# Design review: a helical minibinder against a probable UbiX-like flavin prenyltransferase

The starting design was a 90-residue, three-helix minibinder that lay against its target, a probable UbiX-like flavin prenyltransferase, mainly through helices 2 and 3. All structures and outcomes here were predicted by a model, so experiments might show different effects on binding.

Target sequence: MRLIVGMTGAPLGVALLQALRALPDVETHLVMSKWAKTTIELETPYTPAEVTALADYCHSPADQAAPLSSGSFRTDGMIIIPCSMKTLAGVRAGYAEGLVGRAADVVLKEGRKLVLVPREMPLSTIHLENMLALSRMGVAIVPPMPAFYNLPQTVDDIIQHIVARVLDQFGLEHMRARRWQGLRQAANFHRRMDNGI

Starting binder sequence: SSEEEAAIEARIRREWRAAAKELLEVIEEVGEKYKKGEATKADRKALLKAWFELLDVFREALREPVSLESLEEFARDAQRIQEIGEERFR

A model of the two together, with the target as the first chain:
Amino acid sequence: MRLIVGMTGAPLGVALLQALRALPDVETHLVMSKWAKTTIELETPYTPAEVTALADYCHSPADQAAPLSSGSFRTDGMIIIPCSMKTLAGVRAGYAEGLVGRAADVVLKEGRKLVLVPREMPLSTIHLENMLALSRMGVAIVPPMPAFYNLPQTVDDIIQHIVARVLDQFGLEHMRARRWQGLRQAANFHRRMDNGI
Amino acid sequence: SSEEEAAIEARIRREWRAAAKELLEVIEEVGEKYKKGEATKADRKALLKAWFELLDVFREALREPVSLESLEEFARDAQRIQEIGEERFR
């Protein structure tokens, strides 16, 4: 399986690359923004070079000649993580600025899976309109979890849950997702706690 | 049909309200334990589970014929719930 990862920030983007690296037969193509490099240094114990080494291939966001910009380069889809509302609006409008935007446009034109992980939860009417339009095109929108920063020991669980939801879009099993049995019950709105033990 | 779409929206709105009510109840329960220094790892996971259940309804709403007005209401509710949680866990 060949996947494009448009990483615009940490820690979510780093966690996704780590999860993909642990899977057999997944080839990753990373496009990392300047902002992603900054957040890696500020929010993780890693360097940008260490994060780049998690991917099989890395492409400059300015490289318009990259294979990712052509439909003839076959992929199984793309993830943008996190996805700014600017990037989301550009993808909705078919605006192909930069390699991330161009690759997303190619993925949509070829009918391949696109997964967007929005950066923030308070959403304007414009943001919701854009998200709805993309969802109706078959784009998977994985909403972010609000951070309970007063409970720091839960931050990793939030990150791993979001990563598991991204992997679900490609039929990939997250090695840690097996502990999260309640997710299937969340999809059933009239949930019962079958695990009353 | 417009009748089928209205029924789907009504179902999703019910699911949203129930998930939001459950989440607020868990926030209150875990918040009380947190103030006493008694919140466990299991309590924190229950809080996250309730949030994930709410966000799963939101993700479903994006895929279904749900009005923009309903999505705006859901987004405002989620923001308010986040503010309540921040106050309870301050």
């Amino acid at each position: 399986m060949r996947l494009i990862v448009g990483m615009t920030g940490a820690p979510l983007g780093v966690a996704l690359l780590q999860a993909l690296r642990a899977l057999p037969d997944v080839e990753t193509h990373l496009v990392m923004s300047k902002w992603a490099k900054t957040t890696i240094e500020l929010e993780t114990p890693y360097t940008p070079a260490e994060v780049t080494a998690l991917a099989d291939y890395c492409h400059s966001p300015a490289d318009q000649a990259a294979p990712l910009s052509s439909g003839s380069f076959r992929t199984d889809g793309m993830i943008i993580i996190p996805c700014s509302m600017k990037t989301l609006a550009g993808v909705r409008a078919g605006y192909a600025e930069g390699l991330v935007g161009r690759a997303a446009d190619v993925v949509l034109k070829e009918g391949r899976k696109l997964v967007l992980v929005p950066r923030e939860m308070p959403l304007s009417t414009i943001h919701l309109e854009n998200m709805l339009a993309l969802s109706r095109m078959g784009v998977a929108i994985v909403p972010p979890m609000p951070a309970f920063y007063n409970l720091p020991q839960t931050v990793d669980d939030i990150i791993q849950h979001i990563v598991a939801r991204v992997l679900d879009q490609f039929g990939l099993e997250h090695m840690r997702a097996r502990r999260w049995q309640g997710l299937r019950q969340a999809a059933n709105f009239h949930r019962r706690m079958d695990n009353g033990i | 049909s417009s009748e089928e779409e209205a029924a789907i929206e009504a179902r999703i709105r019910r699911e949203w309200r129930a998930a939001a009510k459950e989440l607020l109840e868990v926030i209150e329960e875990v918040g009380e334990k947190y103030k006493k220094g008694e919140a466990t790892k299991a309590d924190r996971k229950a809080l996250l589970k309730a949030w994930f259940e709410l966000l799963d309804v939101f993700r479903e709403a994006l895929r279904e014929p749900v009005s923009l007005e309903s999505l705006e209401e859901f987004a405002r509710d989620a923001q308010r719930i986040q503010e309540i949680g921040e106050e309870r866990f301050r």

The binder covered a long, largely nonpolar surface. At one end, its Leu62, Leu68 and Leu71 met the target helix running from Thr125 to Arg136. In the middle, its Trp51, Phe52, Leu55, Phe58 and Arg59 lay over the target's Pro143–Phe148 loop. At the other end, its Leu48 touched target Ile158, and its Phe89 touched Phe148 and Leu151.

Each variant was made from the current lead, the best design up to that point, and compared with it. Residues numbered up to 90 belong to the binder, and higher numbers to the target.

## Along the target's Thr125–Arg136 helix

Leu62Gln replaced a helix 2 leucine that rested on target Met131 and Ile141 and made a backbone hydrogen bond to Ser135. Predicted binding was reduced. Glutamine kept the hydrogen bond and the Ile141 contact but lost Met131, which suggested that an amide was a poor match for this nonpolar patch.

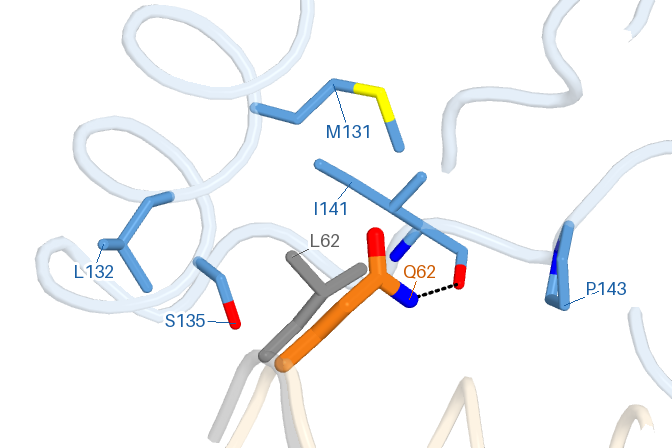
Leu62Gln, with the old side chain in gray, the new one in orange, and target residues including Met131, Ser135 and Ile141 in blue. In every panel, a dashed line is a polar contact in that particular model; only those that persist from model to model count as bonds in the text.

Asp56Gln/Leu62Ser changed the same leucine along with a helix 2 aspartate that formed a salt bridge to target Arg165. The variant scored far below the starting design, and the model could not place it reliably on the target. Serine probably left the Met131 and Ile141 patch uncovered, although removing the aspartate's charge may also have contributed.

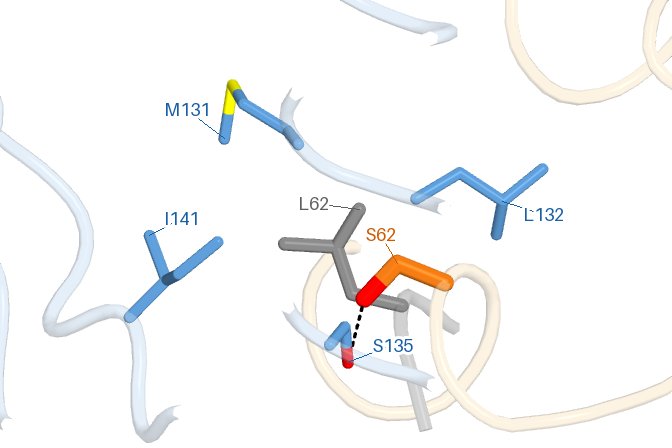
Leu62Ser with target Met131, Leu132, Ser135 and Ile141.

Glu53Asp/Leu68Trp altered a helix 2 glutamate with no consistent target contact and a helix 3 leucine that lay against target Leu128 and Glu129. The modelled interaction became much weaker. Asp53 stayed out of the interface, while Trp68 added contacts with Thr125 and Leu132 and the binder shifted. The indole may have been too bulky for the original pose, though it was not tested alone.

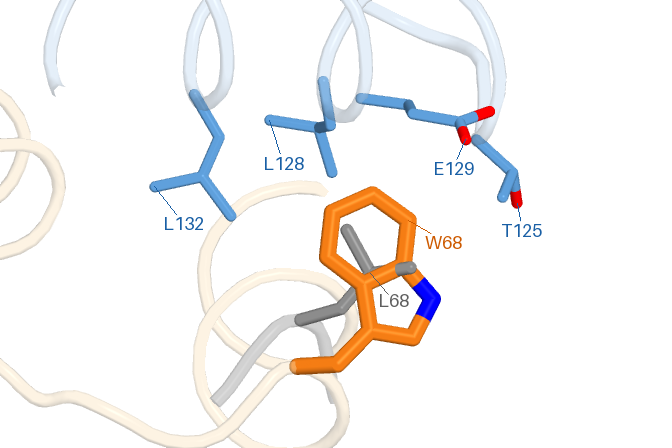
Leu68Trp beside target Thr125, Leu128, Glu129 and Leu132.

Pro65Val changed the loop between helices 2 and 3, where proline had no lasting contact with the target. Predicted binding improved, and the variant became the current lead. Valine reached target Ser135 and Arg136. Among the changes elsewhere, binder Leu68 gained Leu132 and Arg59 gained Val142, while Asp56 lost its salt bridge. Removing proline's backbone constraint plausibly let the loop settle against the target helix.

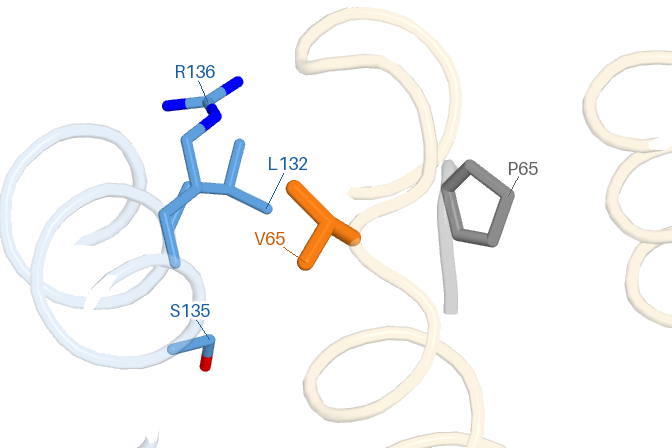
Pro65Val near target Leu132, Ser135 and Arg136, with the old binder overlaid on the new pose.

## Binder helix 2 and the surface around target Pro143

Asp56Asn removed the charge from a residue that now only grazed target His161 and Arg165. Predicted binding was essentially unchanged, and the mutation was not kept. Asparagine made the same marginal contacts. With the salt bridge already absent from this lead, there was probably little to lose.

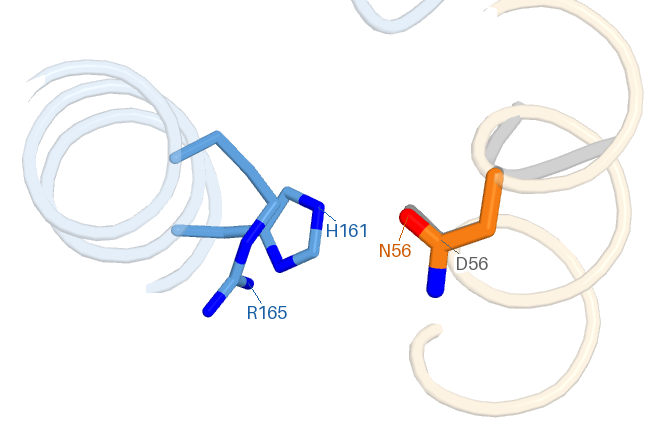
Asp56Asn with target His161 and Arg165.

Leu62Met put a longer, unbranched side chain in place of the leucine on target Met131 and Ile141. This variant was expected to be a weaker binder than the current lead. Methionine touched both residues, but the backbone hydrogen bond to Ser135 disappeared. Taken with the glutamine and serine variants, this suggested that leucine's shape mattered as well as its nonpolar character.

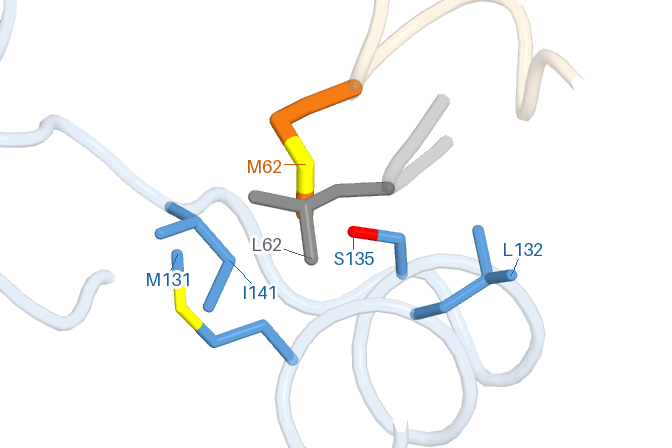
Leu62Met among target Met131, Leu132, Ser135 and Ile141.

Arg63Val replaced a helix 2 arginine that had no regular partner on the target. The variant scored about level with the current lead, which was retained. Valine only brushed target Ser135, so the position seemed to lie at the rim of the interface.

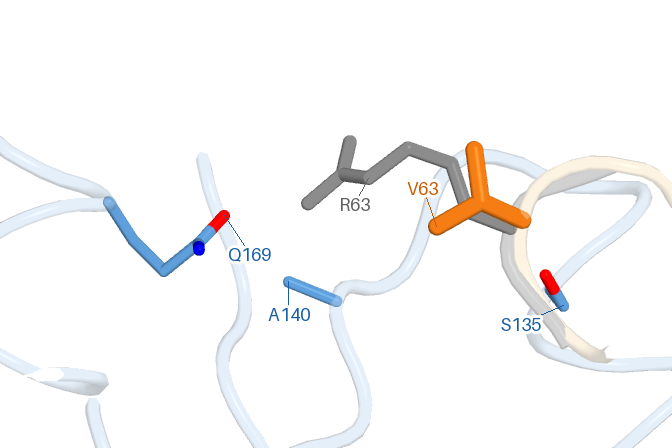
Arg63Val with target Ser135, Ala140 and Gln169.

Leu55Gln/Arg59Met changed two residues one turn apart on helix 2. Leu55 had touched target Met121, Met145 and Pro146, while Arg59 lay on Val142 and Pro143, close to the like charge of target Arg165. The modelled interaction grew stronger, and both mutations were carried forward.

Gln55 hydrogen-bonded to the backbone of Pro143 and contacted Met145. Met59 kept the arginine's nonpolar contacts and also leaned on Arg165, whose salt bridge with binder Asp56 returned. The new hydrogen bond and the relief of charge repulsion could each have helped, and this variant did not separate them.

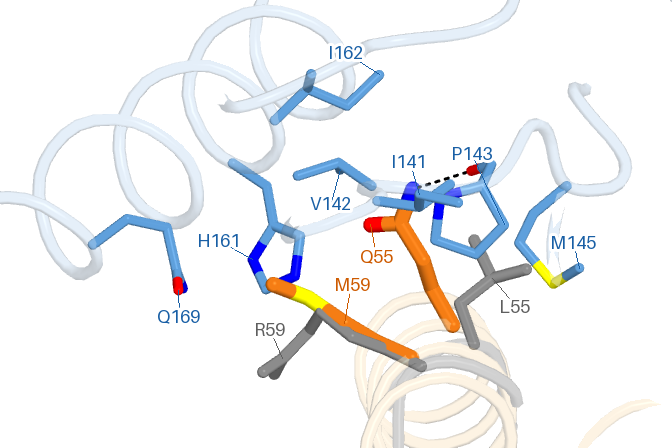
Leu55Gln/Arg59Met with target residues including Val142, Pro143, Met145 and His161.

Gln55Trp exchanged that glutamine, with its hydrogen bond to the target's Pro143 backbone, for a large aromatic residue. Predicted binding was sharply reduced. Tryptophan contacted target Met121, Met131, Pro143 and Pro144, but the hydrogen bond was gone, the pose moved, and binder Trp51 lost Met145. The extra nonpolar surface apparently could not make up for a missing polar anchor and a disturbed fit.

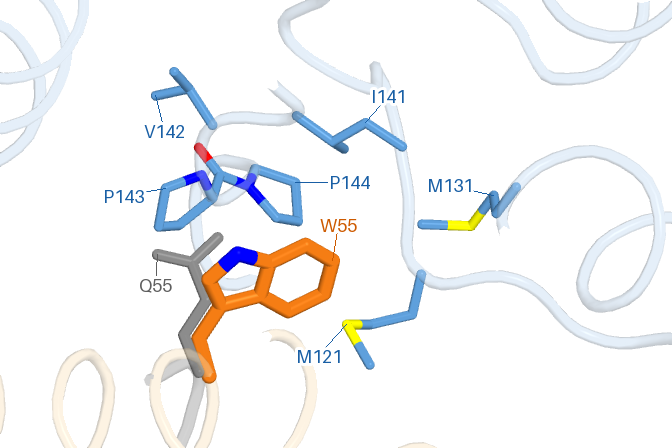
Gln55Trp near target Met121, Met131, Pro143 and Pro144, with the old binder overlaid on the new pose.

Gln55Met replaced the same hydrogen-bonding glutamine with a nonpolar side chain of similar size. It scored below the current lead. Methionine lay against target Met121, Pro143 and Pro144 without the hydrogen bond, the binder shifted again, and its Phe58 lost Pro143. Because the size changed little, the result pointed to the polar group as the useful feature of Gln55.

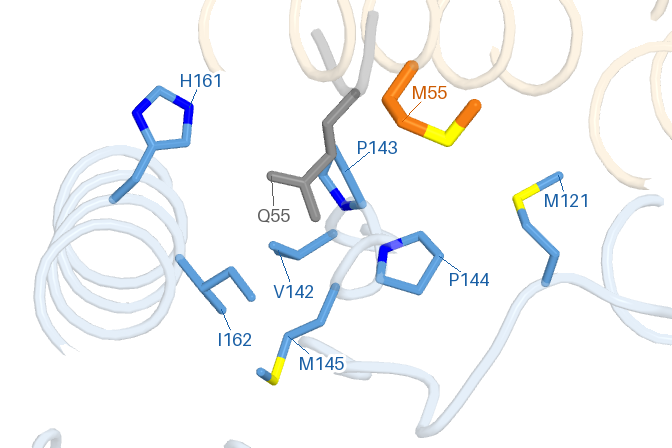
Gln55Met with target residues including Met121, Pro143, Pro144 and Met145.

## Binder helix 3 and the target's Met145–Leu151 loop

Leu68Gly/Phe89Ile changed both ends of helix 3. Leu68 had covered target Leu128, Glu129 and Leu132, and Phe89 had touched Phe148 and Leu151 while making a backbone hydrogen bond to Asn150. The variant was expected to be a far weaker binder, and no dependable bound arrangement emerged. Glycine removed a nonpolar side chain and may have loosened the helix, while isoleucine removed an aromatic contact surface. Either could have been responsible.

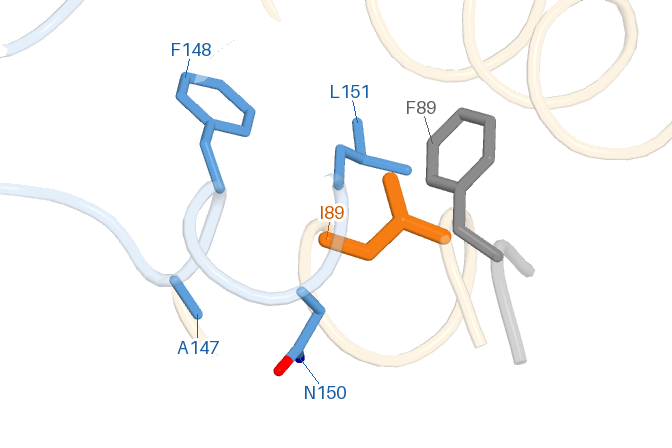
Phe89Ile beside target Ala147, Phe148, Asn150 and Leu151.

Trp51Tyr altered a helix 2 residue that sat against target Met145, Pro146, Phe148 and Ile158 and hydrogen-bonded to the Pro146 backbone. The modelled interaction held about steady, so the current lead stood. Tyrosine kept those contacts and bonded to the backbones of both Met145 and Pro146, apparently doing much the same job as tryptophan.

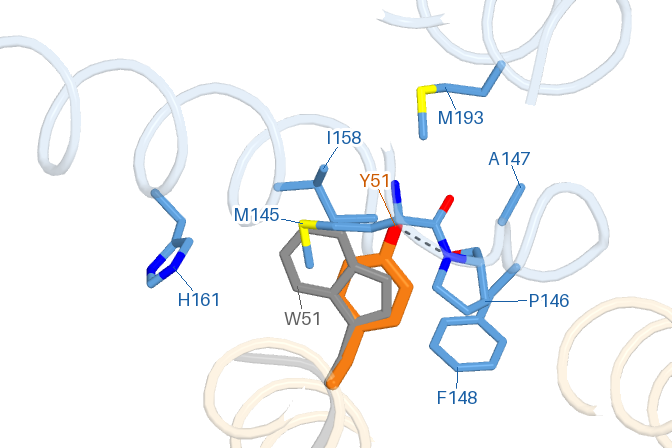
Trp51Tyr with target residues including Met145, Pro146, Phe148 and Ile158.

Ala78Phe/Gln79Tyr placed two aromatic rings on helix 3, where alanine had touched target Pro146 and glutamine Pro122. Predicted binding stayed about the same, and neither mutation was kept. Phe78 additionally reached Met121, while Tyr79 remained on Pro122. There seemed to be room for larger residues here, but little reward for them.

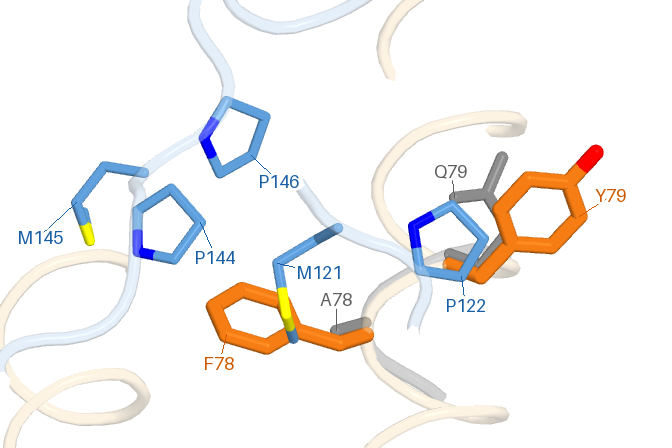
Ala78Phe/Gln79Tyr near target Met121, Pro122 and Pro146.

Glu72Arg reversed the charge of a helix 3 residue that hydrogen-bonded to target Thr125 and lay against Thr125 and Leu128. The variant scored on a par with the current lead and did not replace it. Arginine preserved the hydrogen bond and the Leu128 contact, suggesting that a long side chain with a polar tip could serve with either charge.

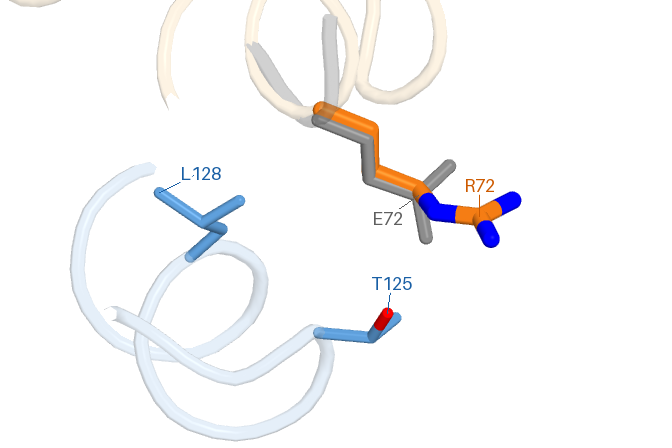
Glu72Arg with target Thr125 and Leu128.

Ala78Trp put a still larger ring in place of the alanine next to target Pro146. Predicted binding showed no clear change, and alanine stayed. Tryptophan contacted Met121 and Pro143 instead of Pro146, perhaps trading one nonpolar contact for others of similar value.

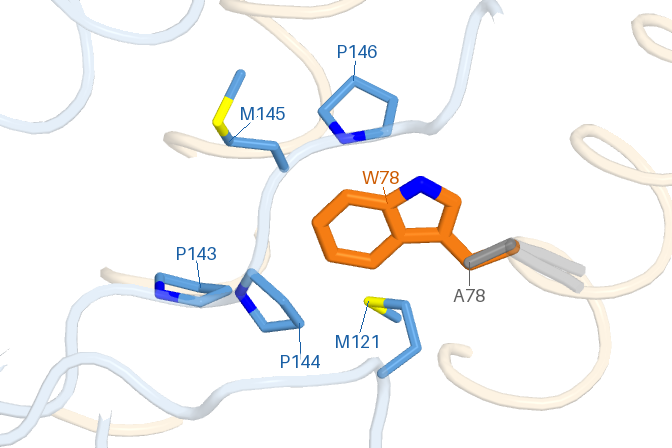
Ala78Trp near target Met121, Pro143 and Pro146.

Gln55Arg/Gln82Asn changed the glutamine bonded to the target's Pro143 backbone and a helix 3 glutamine resting on Pro146. The variant was expected to bind about as well as the current lead and was not carried forward. Arg55 hydrogen-bonded to the Met145 backbone and to His161, while the shorter Asn82 only skimmed Ala147. This fitted a preference for a long hydrogen-bond donor at position 55, although the two mutations could have offset each other.

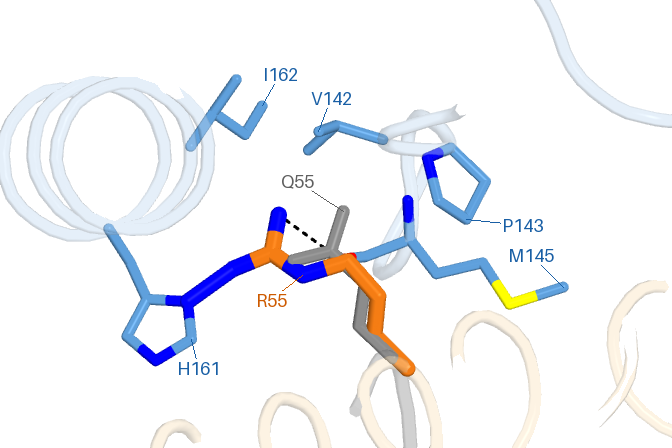
Gln55Arg with target residues including Pro143, Met145 and His161.

Trp51Met substituted a flexible side chain for the indole that spanned target Met145, Pro146, Phe148 and Ile158 and bonded to the Pro146 backbone. It scored above the current lead and took its place. Methionine contacted Ala147, Phe148 and Ile158 with no hydrogen bond, while binder Leu54 gained Pro146 and Arg44 gained Thr154. Since tyrosine's extra hydrogen bond had brought no advantage, fit probably mattered more here, with the slimmer residue letting helix 2 sit more snugly.

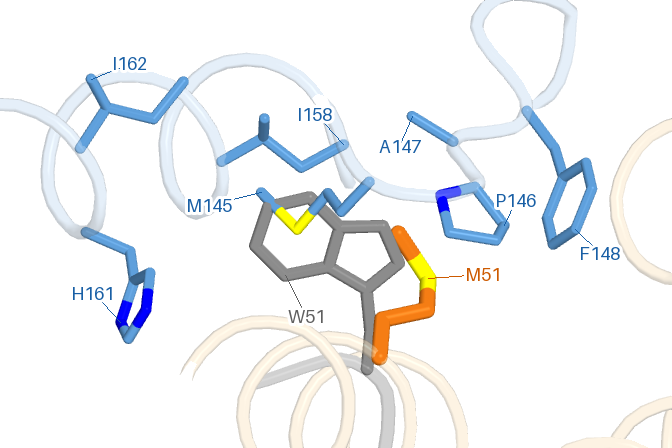
Trp51Met among target residues including Pro146, Ala147, Phe148 and Ile158.

## The binder loop beside target Arg136

Ser2Ala/Val65Gln changed a serine near the N-terminus, outside the interface, and the loop valine that touched target Ser135 and Arg136. Predicted binding was about unchanged, and the current lead was kept. Ala2 made no steady contact, while Gln65 hydrogen-bonded to Arg136 and the Leu132 backbone. Elsewhere, binder Gln55 lost a hydrogen bond it had made to target His161 in this lead. The similar showing of valine and glutamine suggested that the earlier gain owed more to removing proline than to valine itself.

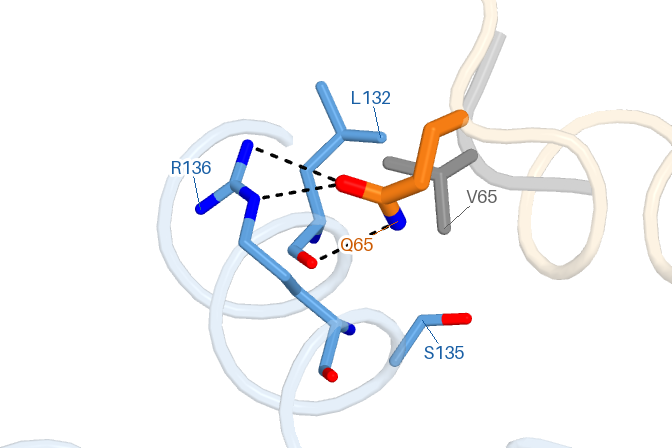
Val65Gln beside target Leu132, Ser135 and Arg136.

## The interface as a whole

The best design of the series carried Trp51Met/Leu55Gln/Arg59Met/Pro65Val. It was expected to be a far stronger binder than the starting design, and its interface was predicted with confidence.

Final binder sequence: SSEEEAAIEARIRREWRAAAKELLEVIEEVGEKYKKGEATKADRKALLKAMFELQDVFMEALREVVSLESLEEFARDAQRIQEIGEERFR

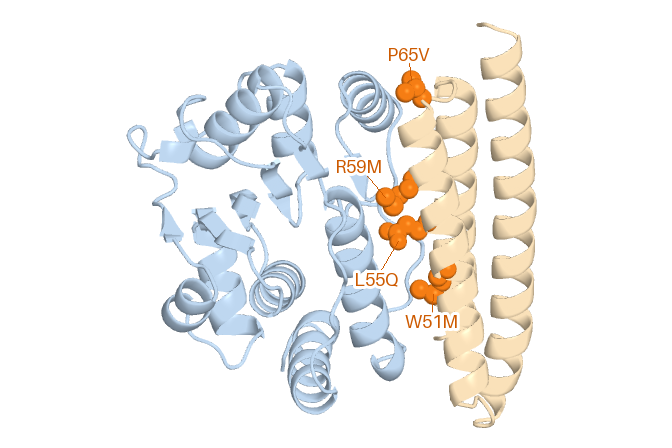
The whole final complex, with the target in pale blue, the binder in pale orange, and the side chains that differ from the start as orange spheres.

The predictions favored a mostly nonpolar binding face with a polar anchor at its center. At binder position 55, that meant a long hydrogen-bond donor able to reach the target's Pro143–Met145 backbone and His161: glutamine, or possibly arginine. Beside it, methionine was preferred to aromatic residues at 51, against target Phe148 and Ile158. Methionine at 59 avoided a like charge next to target Arg165, though its contribution was never isolated.

Along the target helix, the predictions favored leucine at 62, over Met131 and Ile141, and valine or glutamine in place of proline at 65. Leucine also appeared worth keeping at 68, on the evidence of paired mutations only. Binder Leu48, Phe52 and Phe89 covered the target's Phe148–His161 region but were not tested individually. The substitutions at 63, 72, 78 and 79 made little difference.

The changes to avoid, as far as the predictions went, were nonpolar or bulky aromatic residues at 55, polar or unbranched replacements at 62, proline at 65, and probably very large or very small residues at 68. Touching more of the target was not enough to improve predicted binding, and every variant that shifted the binder's pose scored below the lead it came from.